The target is an HTH crp-type domain-containing protein from Eubacteriales.

Target sequence: MLNIVSMKNISLTQKIEFTSKRTTREKLLAYLATEAKKSGSSHFCIPFNRQELADYLSVERSAMSAELSKLRDDGVLKFHKNQFDLL

Starting nanobody, numbered sequentially along the chain: QVQLVESGGGLVQAGASLRLSCAASGSGLNSPGSAMGWYRQAPGKQRELVAAISNSGDSTNYADSVKGRFTISRDRAKNMVYLQMNSLKPEDTAVYYCNFHVIGGYRLLQSWGQGTQVTVSS

The two are predicted to dock like this:
């Protein structure tokens, strides 16, 4: 992947896009895994509503909600309000 | 790496029952935040969740189309996951895949079996 475009001739934004950066999905998964570990359980509550969580993760709320829905539909998690189950 | 081997598929008449088994092996099977499940794919359709069960066994999730007919269970000591399928319908015809997944920090890590065919004739 790094050899697709010369590193010398791409903008910093394009370089970040081609190399690696944390997406909304990655930030969300990292947060939820951390909260599960802190609680000692795959069932836990978070201290944020959706807007607060999006702000905390520095992501767009609509993108975060879409990722949550994808994860639920894929059977990876369940949620209701601020309660989550990692499956 | 986790390896998954499904068994128990076959051809049955509508209304019959089948029990699918998934034998899991490898490292990381008992990781916190991991889960196992069954997914299915019919010809020309996307793979869909059938049922999932958390590592502890305390939390389950079922597709609406199978609730009340299918039951997922596990034997943690034997690293086995089972899908009891009752009151089978022709629309349950699909390849059934066992899945293991865990959220490994910032990524979802998944392993899939090769699948077992279930065919339900009318």
């Amino acid at each position: 992947m790094l050899n697709i475009v010369s590193m010398k001739n791409i903008s910093l934004t394009q370089k970040i896009e081609f190399t690696s950066k944390r997406t909304t999905r990655e930030k969300l998964l990292a947060y939820l895994a951390t909260e599960a570990k802190k609680s000692g359980s795959s069932h836990f509550c978070i201290p944020f509503n959706r807007q607060e969580l999006a702000d905390y993760l520095s992501v767009e709320r609509s993108a975060m909600s879409a990722e949550l829905s994808k994860l639920r539909d894929d059977g990876v998690l369940k949620f209701h309000k601020n309660q989550f189950d990692l499956l | 790496q986790v390896q998954l081997v499904e068994s128990g598929g076959g051809l049955v008449q509508a209304g019959a029952s089948l029990r699918l088994s998934c034998a899991a092996s490898g490292s990381g099977l008992n990781s916190p935040g991991s889960a196992m499940g069954w997914y299915r794919q019919a010809p020309g359709k996307q793979r869909e969740l059938v049922a999932a069960i958390s590592n502890s066994g305390d939390s389950t999730n079922y597709a609406d189309s199978v609730k009340g007919r299918f039951t997922i269970s596990r034997d943690r000591a034997k690293n086995m996951v089972y899908l009891q399928m009752n009151s089978l319908k022709p629309e349950d015809t699909a390849v059934y895949y066992c899945n293991f997944h865990v959220i490994g920090g910032y990524r979802l890590l998944q392993s899939w079996g090769q699948g077992t065919q279930v065919t339900v004739s009318s």

Every structure and binding outcome here came from computation, and nothing was measured.

## Step 1: position 105

When G to Y at position 105 was made in this binder, predicted binding stayed put. In CDR3, G105 had formed a backbone-to-backbone hydrogen bond with the target's helical A30. The tyrosine instead rested against A30 and hydrogen-bonded to the target's E17. That may have been an even trade, and the starting design remained the reference.

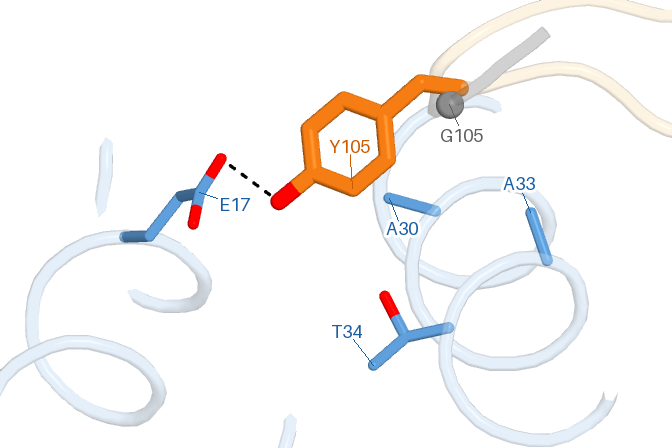
G to Y at position 105 near the target's E17 and A30, with the old side chain gray, the new one orange and target residues blue. Throughout, dashed lines are the polar contacts of just the one model drawn; the text counts only contacts that most of the models share.

## Step 2: positions 105 and 106

Given G to F at position 105 and Y to W at position 106, the variant was expected to equal the reference in binding. F105 gave up the backbone hydrogen bond and lay against the target's L12, K15 and A30. W106 kept the tyrosine's contacts with the target's R22 and E26 and added A30, while the binder's P32 met the target's G40. The extra aromatic surface brought no net benefit, so neither mutation was kept.

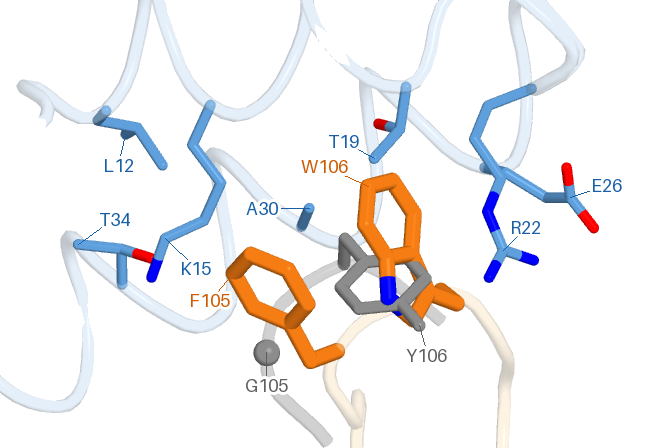
G to F at position 105 and Y to W at position 106, with the target's L12, K15, R22, E26 and A30.

## Step 3: position 110

Q to R at position 110, against this target, was a probable improvement. Q110 in CDR3 had made no consistent contact, whereas the arginine hydrogen-bonded to the backbone of the target's D74. Arginine is long and rich in hydrogen-bond donors, which plausibly suited an exposed carbonyl at the acidic end of a helix. The binder's P32 also gained a backbone hydrogen bond to the target's S42. This variant became the reference.

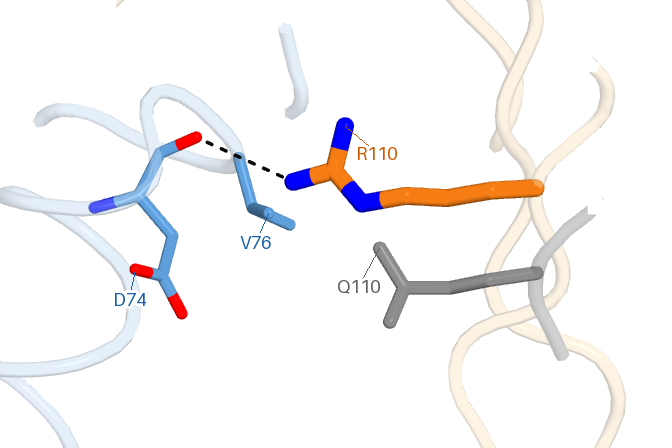
Q to R at position 110, beside the target's D74 and V76.

## Step 4: positions 59 and 103

Following S to N at position 59 and I to S at position 103, the binder was predicted to bind far less tightly. S59 in CDR2 had hydrogen-bonded to the target's D85, and I103 in CDR3 had sat against the target's L29, A33 and L86. The variant could not be placed reliably on the target, so its contacts were unknown. Putting a small polar residue on that hydrophobic patch was a plausible cause, but the two mutations were not separated. Both were dropped.

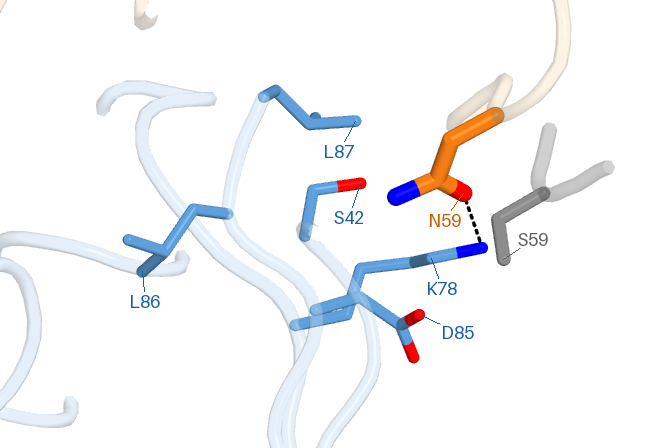
S to N at position 59, with the target's K78, D85 and L87.

## Step 5: positions 54 and 105

Introducing S to Y at position 54 and G to Y at position 105 gave a steep decline in predicted binding, and both were discarded. S54 in CDR2 had only grazed the target's S42, L86 and L87, while G105 had supplied the backbone bond to A30. No dependable binding arrangement emerged for the variant. Since Y105 alone had been neutral in step 1, suspicion fell on a bulky ring crowding position 54, although that mutation was never tried alone.

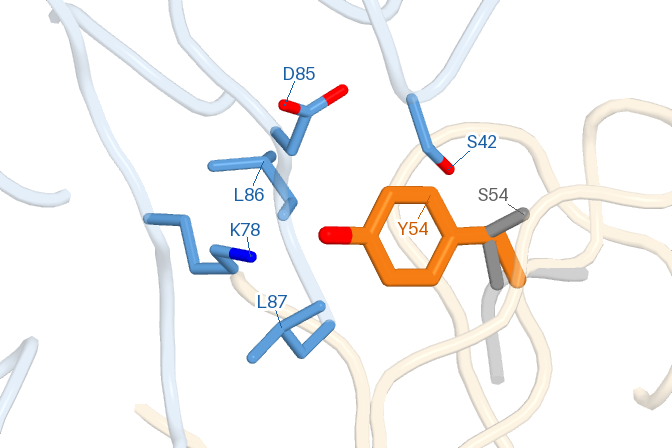
S to Y at position 54, near the target's S42, L86 and L87.

## Step 6: position 35

The call for A to F at position 35 was that predicted binding was sharply down. A35 in CDR1 had pressed against L87, the last residue of the target sequence. With phenylalanine there, the modelled complex was too uncertain to read contacts from. A ring next to a leucine can look attractive, but there was probably no room for it, and the reference stood.

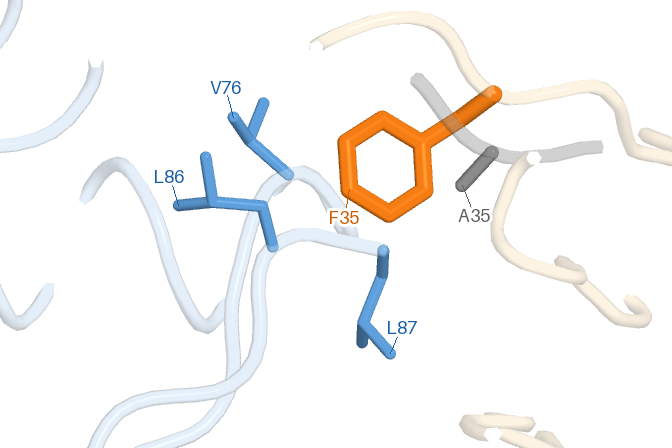
A to F at position 35, with the target's V76, L86 and L87.

## Step 7: position 110

When R to Y at position 110 was made, predicted binding went down. The hydrogen bond to the backbone of the target's D74 disappeared, and the tyrosine merely brushed V76. Elsewhere, the binder's L108 gained contact with the target's L29, and the binder's H101 lost contact with V76. Together with step 3, this suggested that arginine's polar reach mattered more than size alone. R110 stayed.

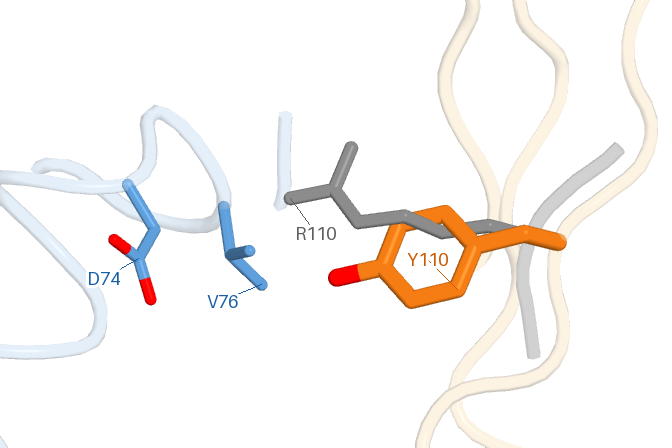
R to Y at position 110, beside the target's D74 and V76.

## Step 8: position 33

Given G to L at position 33, the variant was expected to surpass the reference in binding. The CDR1 glycine had hardly touched the target's L86, but the leucine settled against the target's helical A33 and K37. An alanine and the hydrocarbon stem of a lysine offer a good surface for an aliphatic side chain.

That gain apparently outweighed the losses: the binder's P32 no longer bonded to the target's S42, H101 left the target's V76, and I103 left the target's A33. L33 was carried forward alongside R110.

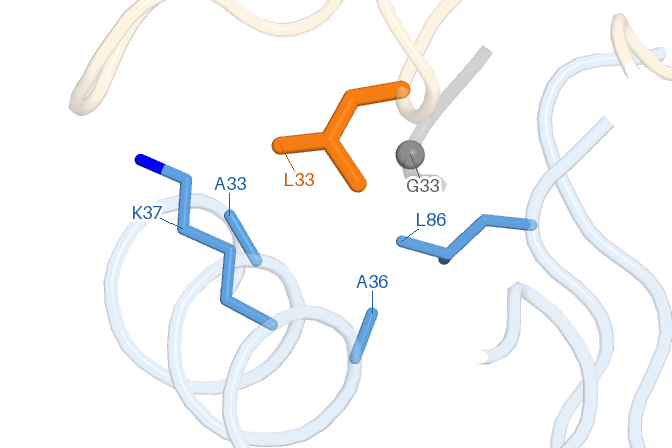
G to L at position 33, with the target's A33, K37 and L86.

## Step 9: position 106

Y to W at position 106, on its own this time, was a probable wash. Tryptophan again kept the contacts with the target's R22 and E26 and added A30. The binder's I103 picked up the target's V76, but the binder's L33 slipped off the target's K37. As in step 2, the bigger ring offered no clear advantage, and the reference was unchanged.

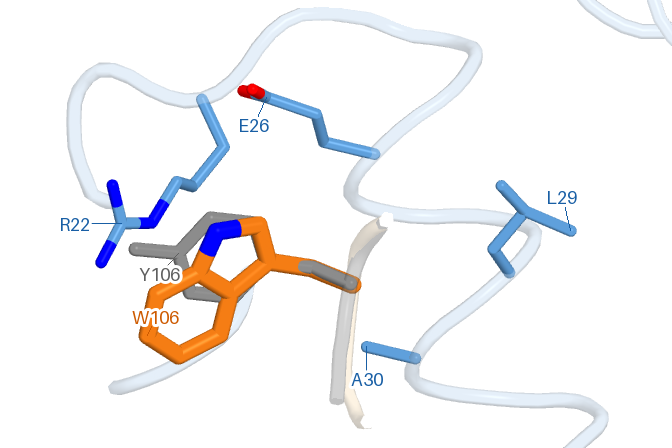
Y to W at position 106, with the target's R22, E26 and A30.

## Step 10: position 108

Following L to F at position 108, the binder was predicted to hold the target less tightly. Both side chains at this CDR3 position touched the target's V76, so the ring found no new partner, while the binder's L33 lost the target's K37. That same loss had been tolerated in step 9, so the contacts did not fully explain the decline. Leucine may simply have fitted better, and it was retained.

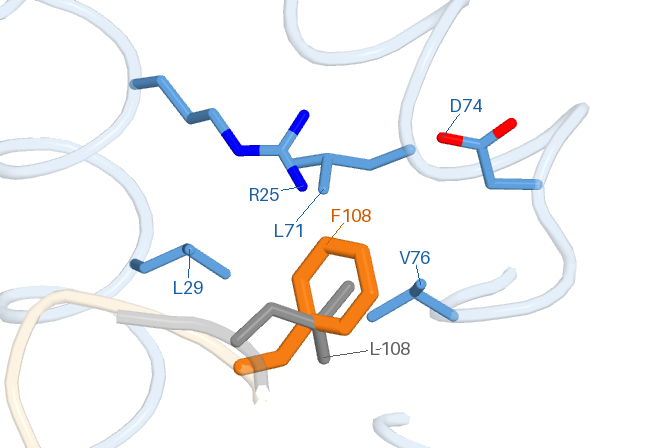
L to F at position 108, near the target's L29, D74 and V76.

## Step 11: positions 34 and 103

Introducing S to D at position 34 and I to G at position 103 produced a large drop in predicted binding. S34 in CDR1 had skimmed the target's L87, and I103 had rested on the target's L29 and L86. The variant had no trustworthy docked structure and was set aside.

This was another severe loss involving I103, consistent with a role as a hydrophobic anchor. However, a negative charge beside L87 could also have been costly, so the blame could not be assigned.

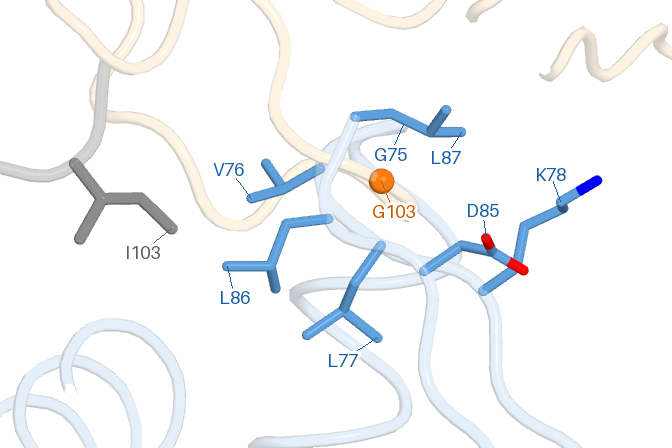
I to G at position 103, with the variant laid onto the earlier design's pose and the target's V76, L86 and L87 drawn.

## Step 12: position 54

The call for S to D at position 54 was that predicted binding was flat. Aspartate replaced the serine's faint contacts with the target's S42, L86 and L87 with a hydrogen bond to S42. The cost of pulling water away from a charged group may have cancelled that gain. A compact polar residue was tolerated here, but the reference kept its serine.

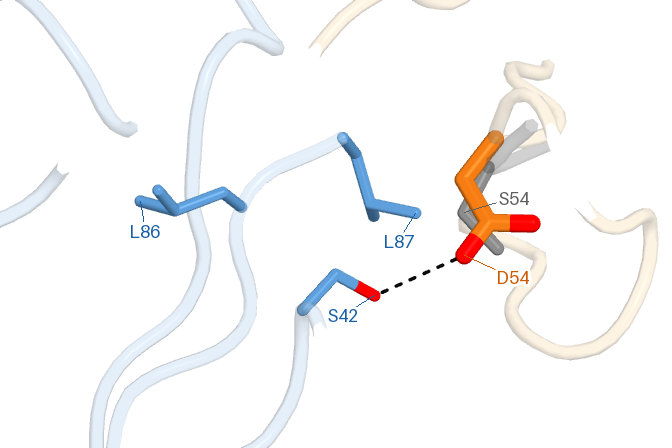
S to D at position 54, with the target's S42, L86 and L87.

## Step 13: position 35

When A to G at position 35 was made, predicted binding went up substantially. The glycine had only marginal contact with the target's L87, and the binder's N61 and H101 also stopped packing against that leucine. In exchange, the binder's A52 in CDR2 closed onto the target's G75 and L87, and I103 regained the target's A33.

Removing a methyl group seemed to let the two surfaces seat differently. That reading also fitted step 6, where added bulk at this position had fared so poorly. G35 joined the reference.

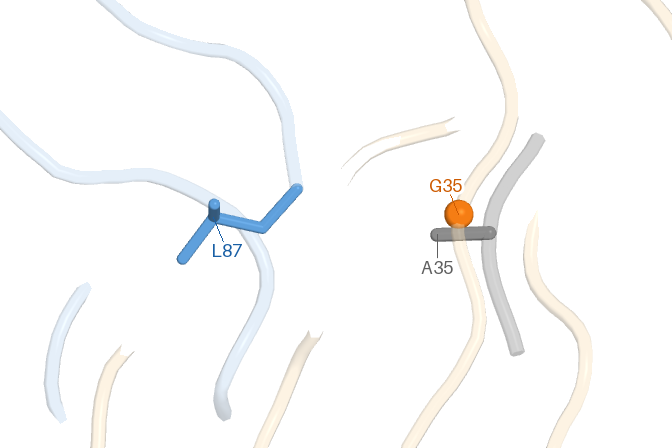
A to G at position 35, next to the target's L87.

## Step 14: positions 31 and 32

Given S to D at position 31 and P to I at position 32, the variant was expected to outdo the reference in binding. S31 had lacked a stable partner, whereas D31 formed a salt bridge with the target's K37. Proline had lain against the target's S41 and S42, and isoleucine covered K37, G40 and S41 instead.

CDR1 now engaged both parts of the lysine, with an acid at its charged tip and hydrophobic residues alongside. The share due to each mutation was unknown, and both were carried forward.

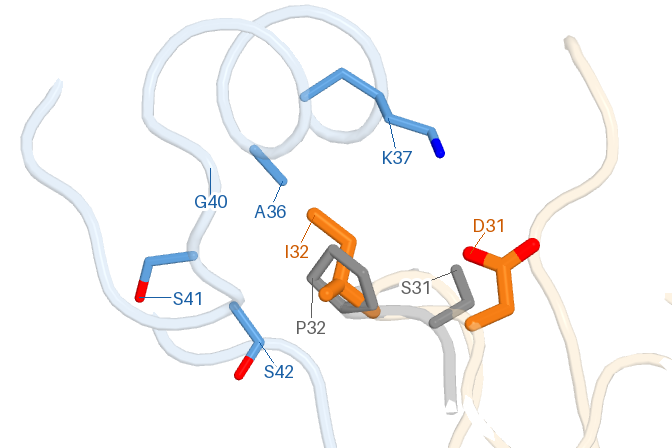
S to D at position 31 and P to I at position 32, with the target's K37, G40, S41 and S42.

## Step 15: position 59

S to G at position 59 was a probable draw against this target. Serine had both touched and hydrogen-bonded to the target's D85, while glycine made only glancing contact with K78 and L87. The bond therefore looked dispensable, which made its loss an unlikely sole explanation for step 4. With nothing gained, S59 stayed.

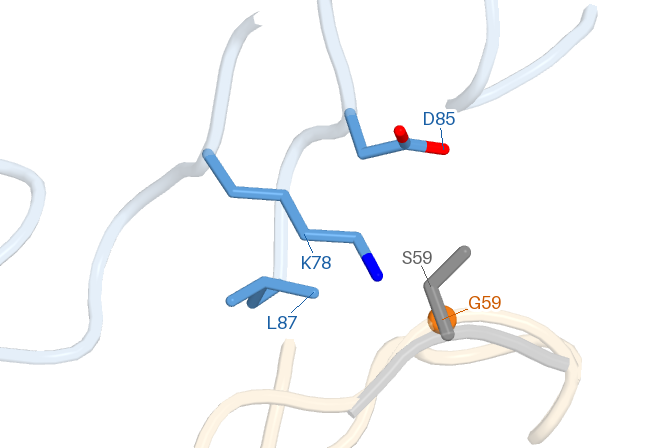
S to G at position 59, with the target's K78, D85 and L87.

## Step 16: position 106

Following Y to R at position 106, the binder was predicted to bind about as tightly as the reference. Tyrosine had by now been resting on the target's E26 and A30. Arginine lay against E26 and R22, bringing its positive charge close to that of R22. The nearby glutamate may have softened the repulsion. The mutation was not adopted.

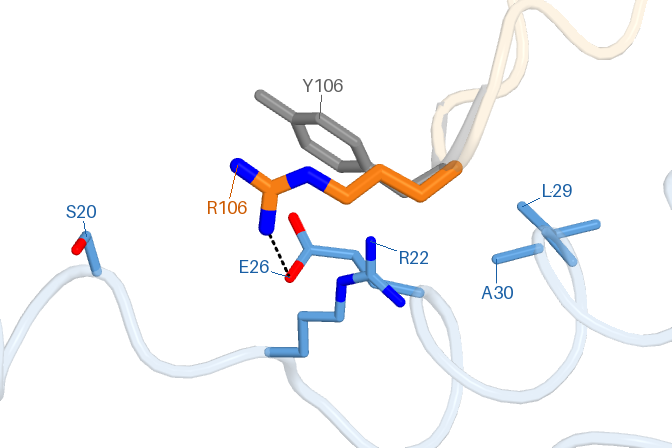
Y to R at position 106, near the target's R22, E26 and A30.

## Step 17: position 106

Introducing Y to F at position 106 gave no real shift in predicted binding. Phenylalanine preserved the contacts with the target's E26 and A30 and added R22. The tyrosine hydroxyl thus seemed unimportant, and the reference was left as it was.

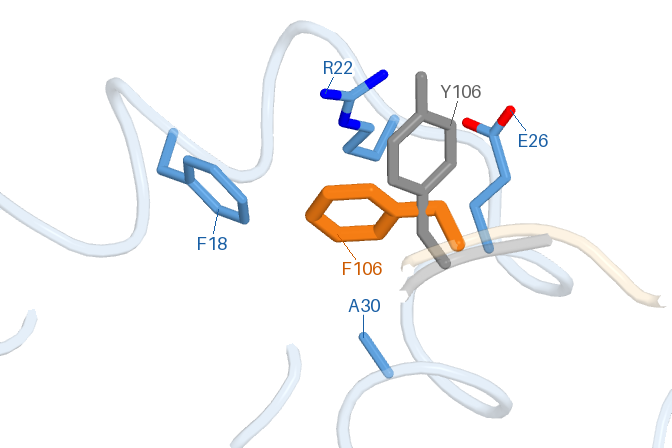
Y to F at position 106, with the target's R22, E26 and A30.

## What this target wants

The best design was the one from step 14, which carried D31, I32, L33, G35 and R110. It was predicted to bind far better than the starting nanobody, with a confidently modelled interface.

Final sequence: QVQLVESGGGLVQAGASLRLSCAASGSGLNDILSGMGWYRQAPGKQRELVAAISNSGDSTNYADSVKGRFTISRDRAKNMVYLQMNSLKPEDTAVYYCNFHVIGGYRLLRSWGQGTQVTVSS

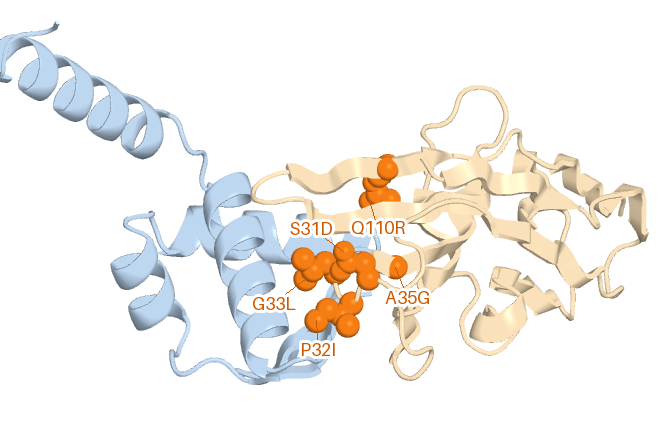
The final complex, with the target pale blue, the binder pale orange and side chains that differ from the start shown as orange spheres.

The predictions favored a CDR1 shaped around the target's K37, with an aliphatic residue at binder position 33 and the pairing of an acid at 31 with isoleucine at 32. They strongly favored glycine at 35, apparently to leave room for the target's L87. In CDR3, they preferred arginine at 110, bonded to the backbone of the target's D74, and leucine over phenylalanine at 108, against V76. Keeping I103 on the target's L29, A33 and L86 looked prudent, though it was only ever mutated with a second residue.

The binder's Y39, T60 and H101 also made hydrogen bonds, to the target's D74, K78 and L87 respectively, and the binder's L49 and A52 covered the target's G75. None of these was varied. Positions 59, 105 and 106 accepted some substitutions without benefit, as did 54 with aspartate.

The predictions argued against aromatic rings at 35, 108 and 110, and less certainly against bulk at 54 or a small residue at 103. Extra contacts alone often brought nothing, and the largest predicted gain came from making a side chain smaller.